# Designing a minibinder for NrdI

The target is the protein NrdI: MLIAYDSKTGNVKRFINKLKLPAVQIEEQMTIEEPYVLITYTTGFGQIPERVSSFLKKNAQNLVGVAASGNRNWGEKFAKSADLIADHYNVPVISKFELSGTFGDVERFKQEVSRVAAY

The starting minibinder is: SLRELKRKVEELLRENREFVAKLSPGAREEMFREIEEFENKIPYIPEEDFDRELRRMMGRLKKIVSPHNSEEKTIRFLDGLQDILAIHFNELLQ

Computed backbone of the complex, before any changes:
Amino acid sequence: MLIAYDSKTGNVKRFINKLKLPAVQIEEQMTIEEPYVLITYTTGFGQIPERVSSFLKKNAQNLVGVAASGNRNWGEKFAKSADLIADHYNVPVISKFELSGTFGDVERFKQEVSRVAAY
Amino acid sequence: SLRELKRKVEELLRENREFVAKLSPGAREEMFREIEEFENKIPYIPEEDFDRELRRMMGRLKKIVSPHNSEEKTIRFLDGLQDILAIHFNELLQ
């Protein structure tokens, strides 16, 4: 399963490095021609980052799931970007994690990705 | 560097001067102390501990500043500070 990601501060990149799965950082002009899971970050207001929103407009056809990094101190806005993407594109939320994620977050992500890949 | 980190934090404070102005003198002093202590500590925080230490510091800051400003302004300021600190730490790992 291909992983597409974006990382503002390096936190998502650190999570990606822990996964040891094929991954590509998104670019606005990029087209992905195979099924993929998106990993994004969230602002403190739960918004979808603009770069991610632009990418998804061009790449929705192959999106099969979404995960997001956040911070539980933000309460109901924690990793809200994942919920917004999942609702808009009708795909499952794979997982939510804080900052760069724990070992448990990595294991949970891999398990959930395996379930969507069974399609 | 620590000098570059402090410069970015000072820029954030200037961008949020109305937020800072609404803090009581005591809350402002506590916030500045928390920030400075964390800035100095970053080079010594093991990678495996950084997320926990940053999250705890953000929680303490939220308690200090939240009585004085709206939730939106509080989260906007703290998210900006969290980003600056995370970027600095991740650059040190390279």

Nothing here has been measured: the structures and all effects on binding are a model's predictions.

## Helix 4 along the target's loops

Binder Asn90, in helix 4, hydrogen-bonds to the backbone of target Thr9 and rests against Gly10. Is the Asn90Asp variant predicted to bind more tightly than the working design, here the starting sequence? No, predicted binding is far weaker, and no reliable pose emerges. Losing the amide's hydrogen-bond donor may be costly in this setting.

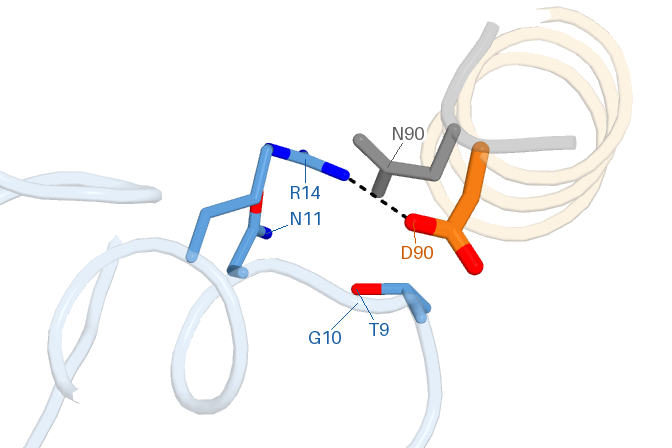
Asn90Asp near target Thr9, Gly10 and Arg14, with the old side chain gray, the new one orange and target residues blue. Dashes in these pictures mark polar contacts in a single prediction; the text follows the consensus of the predictions, so the two can differ.

Binder Gln82 hydrogen-bonds to target Asn71. Is binding preserved, improved or reduced following Gln82Phe? Reduced, the model predicts. The ring leans on target Leu99, which apparently does not repay the lost hydrogen bond.

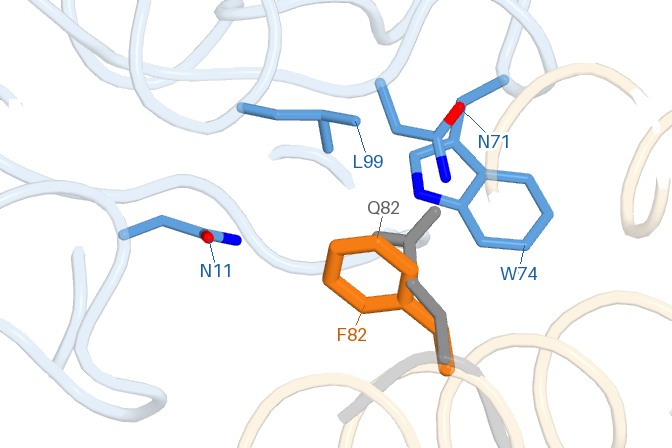
Gln82Phe with target Asn71, Trp74 and Leu99.

Is Gln82Asn, which shortens that same partner of target Asn71, a gain or a loss? Seemingly a large loss, with no trustworthy predicted complex. The amide remains, so reach probably matters as well as chemistry.

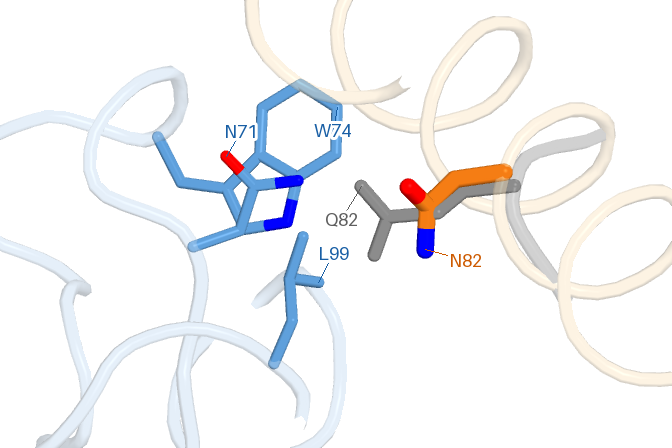
Gln82Asn with target Asn71, Trp74 and Leu99.

Binder Glu72 and Arg76 lie against target Phe45, while Phe89 grazes target Arg14. Could Glu72Ala, Arg76Gln and Phe89Glu together give a tighter hold? No, the predicted hold is far looser, with no convincing placement. Shorter side chains may leave Phe45 uncovered, though no single mutation can be blamed.

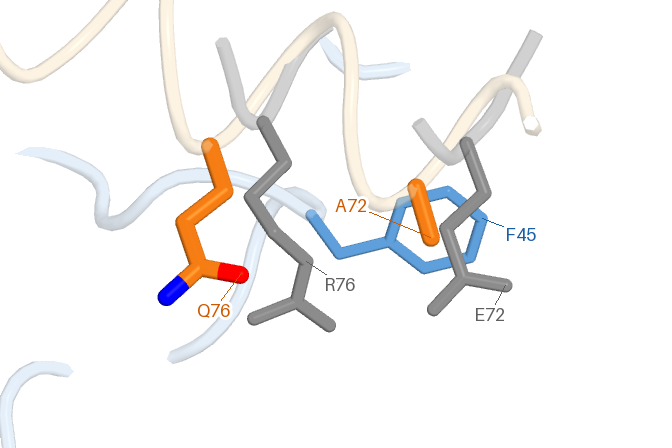
Arg76Gln and Glu72Ala around target Phe45.

Binder Asp83 forms a salt bridge with target Lys8 and touches Thr9. Does Asp83Thr compromise binding? Yes, in the prediction it does. Threonine still meets Thr9, but it is neutral, and the missing charge pair is the likely cost.

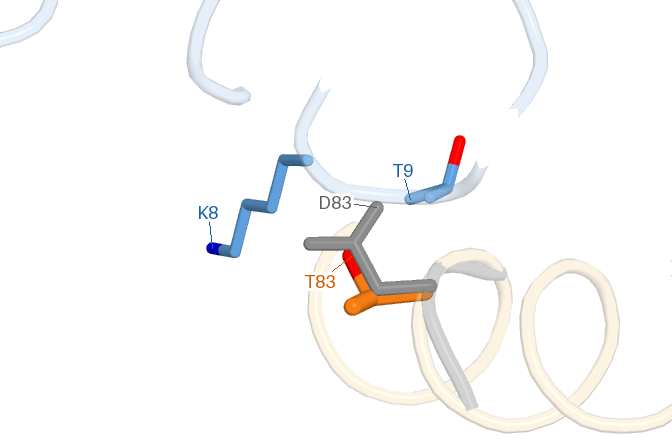
Asp83Thr beside target Lys8 and Thr9.

The binder's own Arg14, in helix 1, makes no lasting target contact, whereas Gln82 and Asn90 bond to target Asn71 and Thr9. Suppose Arg14Lys, Gln82Met and Asn90Glu were introduced: what would happen to binding? It would probably weaken. Met82 touches Asn71 without a hydrogen bond, and Glu90 gives up the Thr9 bond. Glu90 pairs with target Arg14, but binder Glu47 lets go of it, so the new salt bridge may be only an exchange.

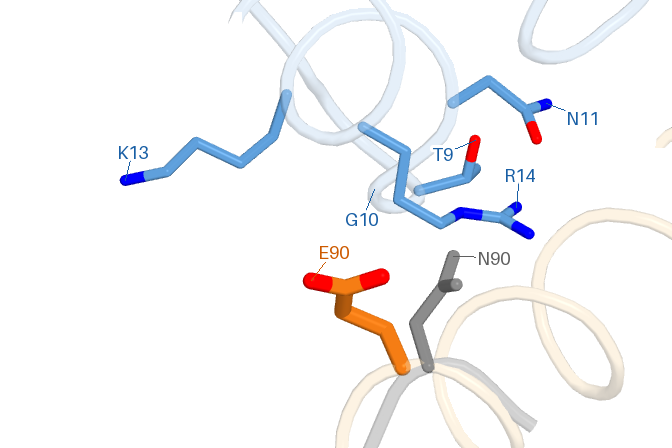
Asn90Glu near target Thr9, Gly10 and Arg14.

## Around target Ser100 and Trp74

Binder Asp51, in helix 3, pairs with target Arg14, touches Leu99 and hydrogen-bonds to both the backbone and side chain of Ser100. Binder Ile87 meets target Thr9, and Phe89 grazes target Arg14. Does a variant with Asp51Gly, Ile87Leu and Phe89Leu bind more tightly? No, predicted binding is far weaker, and the pose is uncertain. Removing Asp51's polar network is the leading suspect, although it is not tested alone.

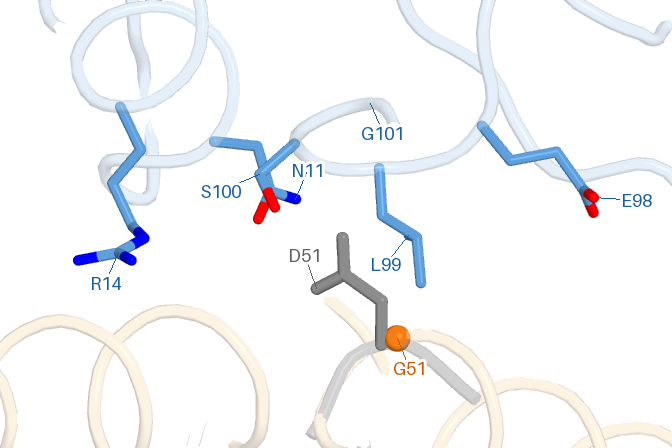
Asp51Gly with target Arg14, Leu99 and Ser100.

Binder Glu72 touches target Phe45, and Asp79 hydrogen-bonds to the backbone of target Gly44. Is binding preserved, improved or reduced by Glu72Pro with Asp79Tyr? The prediction is reduced binding. Pro72 still meets Phe45, while Tyr79 lies against target Thr43, Gly44 and Trp74 and hydrogen-bonds to the last. These added contacts do not explain the decline; proline may strain the helix, or tyrosine may crowd the site.

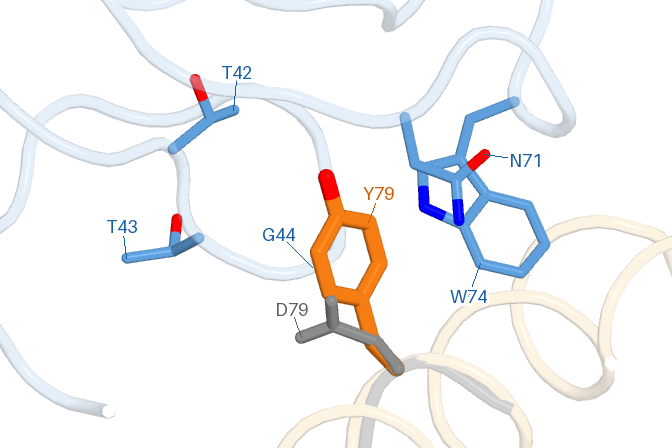
Asp79Tyr among target Thr43, Gly44 and Trp74.

Binder Leu78 sits against target Trp74. Would Leu78Gly be a gain or a loss? A loss, by the model's reckoning. Glycine hardly reaches the ring, binder Ile75 also slips off it, and Glu47 releases target Arg14. Despite new contacts from binder Asp51 and Lys62, the lost hydrophobic cover and a more flexible helix probably dominate.

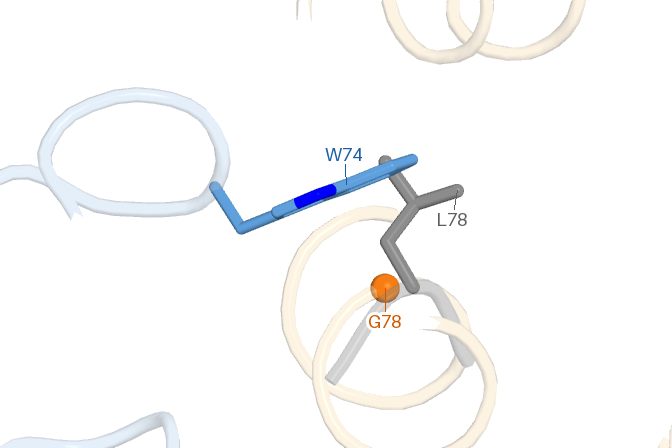
Leu78Gly beside target Trp74.

## Target Thr9, Arg14 and the wider interface

Binder Ala86 touches target Thr9. Could Ala86Glu tighten the hold? No, the predicted hold stays similar, and the mutation is not kept. Glutamate hydrogen-bonds to target Thr9 and Asn11, perhaps only repaying the cost of shedding water from its charge.

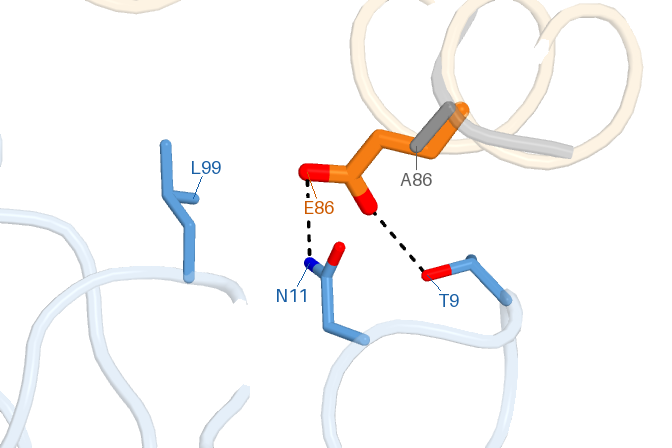
Ala86Glu with target Thr9 and Asn11.

Binder Phe89 brushes target Arg14, and Asn90 contacts target Thr9 and Gly10. Does Phe89Ser with Asn90Glu compromise binding? Yes, the model expects so. Ser89 has no lasting target contact, Glu90 scarcely reaches target Arg14, and binder Glu47 and Asp51 both lose their salt bridges to it. Polar contacts appear to be surrendered without replacement.

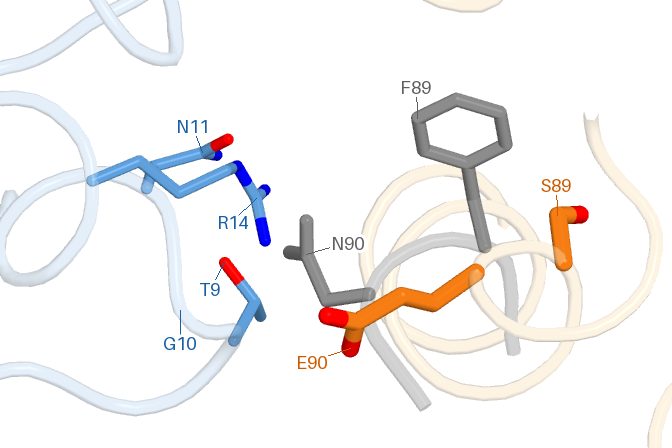
Asn90Glu and Phe89Ser near target Thr9 and Arg14.

Binder Asp51 engages target Arg14, Leu99 and Ser100, while Arg76 and Leu78 cover target Phe45 and Trp74. What would happen with Asp51Glu, Arg76Lys and Leu78Lys? Binding would probably weaken sharply, and the model settles on no dependable pose. A longer acid may misfit Ser100, and lysine brings charge to a hydrophobic contact, but the effects cannot be separated.

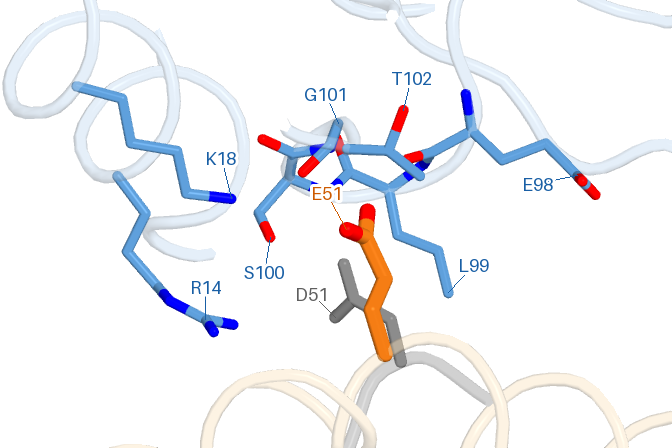
Asp51Glu near target Arg14, Leu99 and Ser100, with the variant laid onto the earlier design's pose.

Binder Glu47 pairs with target Arg14, Ile75 touches target Phe45 and Trp74, and Asn90 bonds to target Thr9. Do Glu47Ser, Ile75Met and Asn90Gln make a tighter binder? No, predicted binding is much weaker, with no credible arrangement. Disturbing three sites at once may be too much, and their shares are unknown.

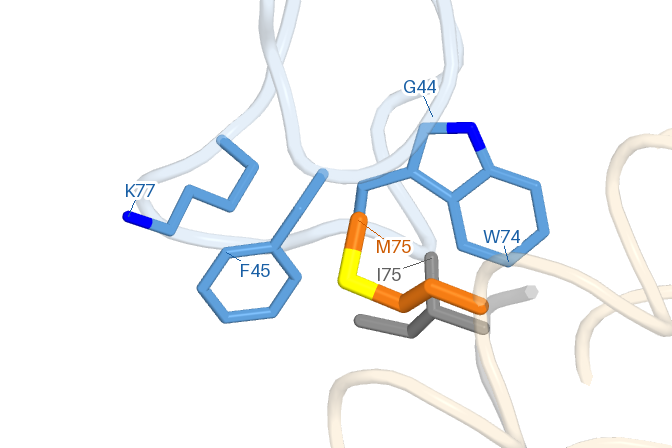
Ile75Met with target Phe45, Trp74 and Lys77.

## Target Leu99 and the neighboring loops

Binder Leu54, in helix 3, only skims target Leu99, and Ala86 touches target Thr9. Is binding preserved, improved or reduced following Leu54Ile and Ala86Leu? Improved, in the prediction, and this variant becomes the working design. Ile54 settles against Leu99, and Leu86 spans target Thr9 and Asn11. Binder Asp83 adds packing against target Lys8, while Glu47's backbone loses its bond to target Arg14. Fuller nonpolar packing is the likely benefit, though neither mutation is isolated.

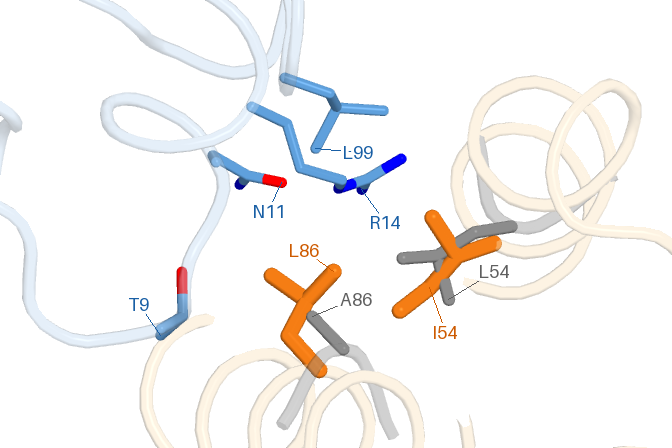
Ala86Leu and Leu54Ile with target Thr9, Asn11 and Leu99.

Binder Arg55 packs and forms a salt bridge with target Glu98, and its backbone bonds to target Asn73. Is Arg55Gln a gain or a loss? Seemingly neither in the model, so arginine stays. Glutamine keeps the backbone bond, hydrogen-bonds to target Asn71 and Glu98, and touches Leu99, which binder Ile54 leaves. The gains and losses plausibly cancel.

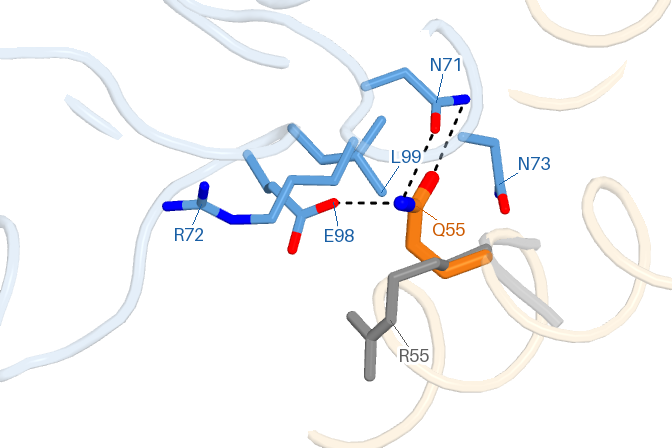
Arg55Gln with target Asn71, Asn73, Glu98 and Leu99.

Binder Phe89 now has no persistent target contact. Could Phe89Leu give a tighter hold? Yes, a tighter hold is predicted, and the mutation joins the working design. Leucine has no persistent target contact either, so the interface offers no explanation. Its preference for helices might help.

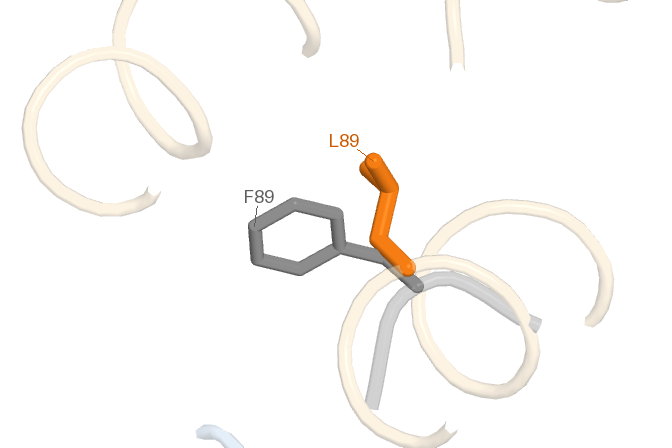
Phe89Leu, with no target residue close enough to be drawn.

Binder Asp79 touches target Thr43 and bonds to the backbone of Gly44. Does Asp79Ser compromise binding? No, it roughly matches the working design in the prediction, and aspartate is retained. Serine trades both contacts for one with target Trp74, suggesting that the Gly44 bond is dispensable.

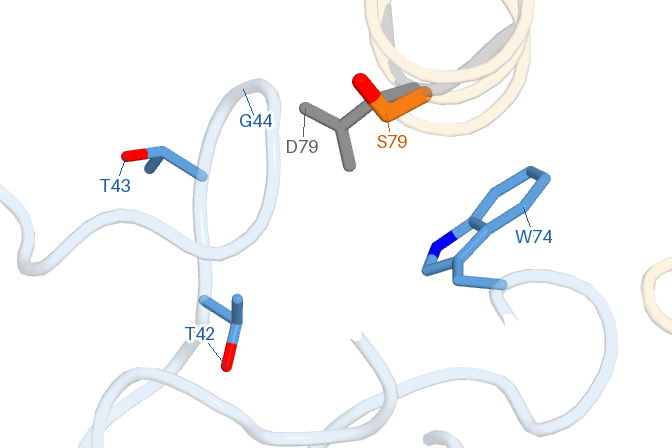
Asp79Ser among target Thr43, Gly44 and Trp74.

Binder Gly80 and Leu85 lack steady target contacts, and Asn90 bonds to the backbone of target Thr9. Suppose Gly80Ser, Leu85Phe and Asn90Asp were introduced: what would happen? Binding would likely improve, and all three are carried forward. Ser80 and Phe85 make no steady target contact. Asp90 touches Thr9 and pairs with target Arg14, which loses its salt bridges to binder Glu47 and Asp51. Asn90Asp alone was strongly disfavored in the starting design, so the surrounding mutations probably change how it fits; none can take sole credit.

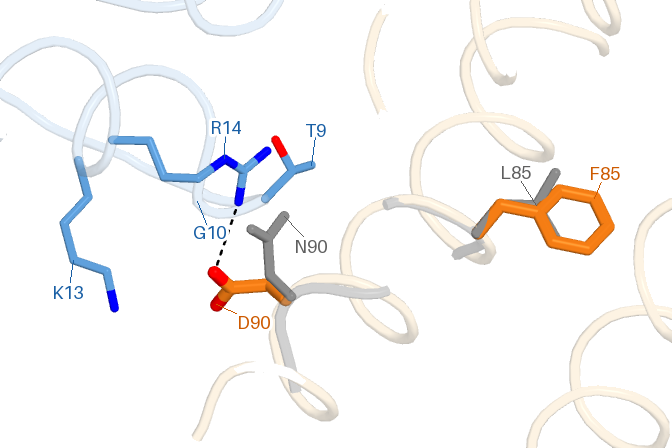
Asn90Asp and Leu85Phe, with target Thr9, Gly10 and Arg14.

## The whole interface

The best design overall carries Leu54Ile, Gly80Ser, Leu85Phe, Ala86Leu, Phe89Leu and Asn90Asp. It has a confidently modelled interface and is predicted to bind far better than the starting design.

Its sequence is: SLRELKRKVEELLRENREFVAKLSPGAREEMFREIEEFENKIPYIPEEDFDREIRRMMGRLKKIVSPHNSEEKTIRFLDSLQDIFLIHLDELLQ

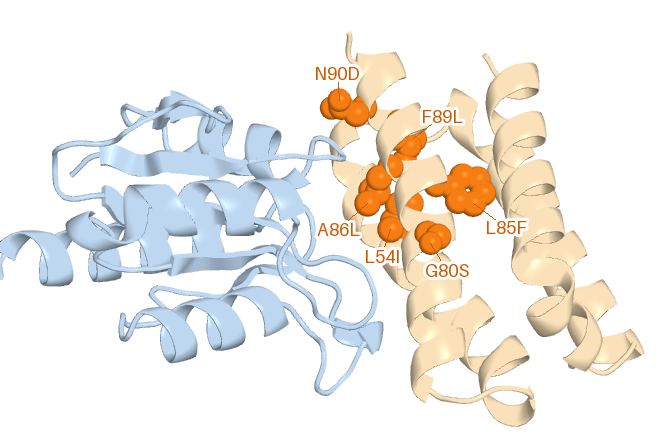
The final complex, with the target pale blue, the binder pale orange and side chains that differ from the start as orange spheres.

The predictions favor hydrophobic cover from helices 3 and 4. Binder Met58, Ile75 and Leu78 surround target Trp74, while Ile75 and the long side chains of Glu71, Glu72 and Arg76 meet target Phe45. Binder Ile54 against target Leu99 and Leu86 against target Thr9 and Asn11 are favored as a pair, with Ile87 also on Thr9.

Among polar contacts, the predictions favor glutamine's reach at binder position 82 for target Asn71, an acid at 83 for target Lys8 and, less certainly, aspartate at 51 for target Ser100. Binder position 55 tolerates glutamine and 79 tolerates serine. Leucine is preferred to phenylalanine at 89 in the later design, and aspartate at 90 is favored only alongside other changes.

The predictions argue against removing side chains from around target Trp74, shortening or losing the amide at binder position 82, and neutralizing position 83. Added hydrogen bonds or salt bridges are not enough in themselves, since several come with no predicted gain.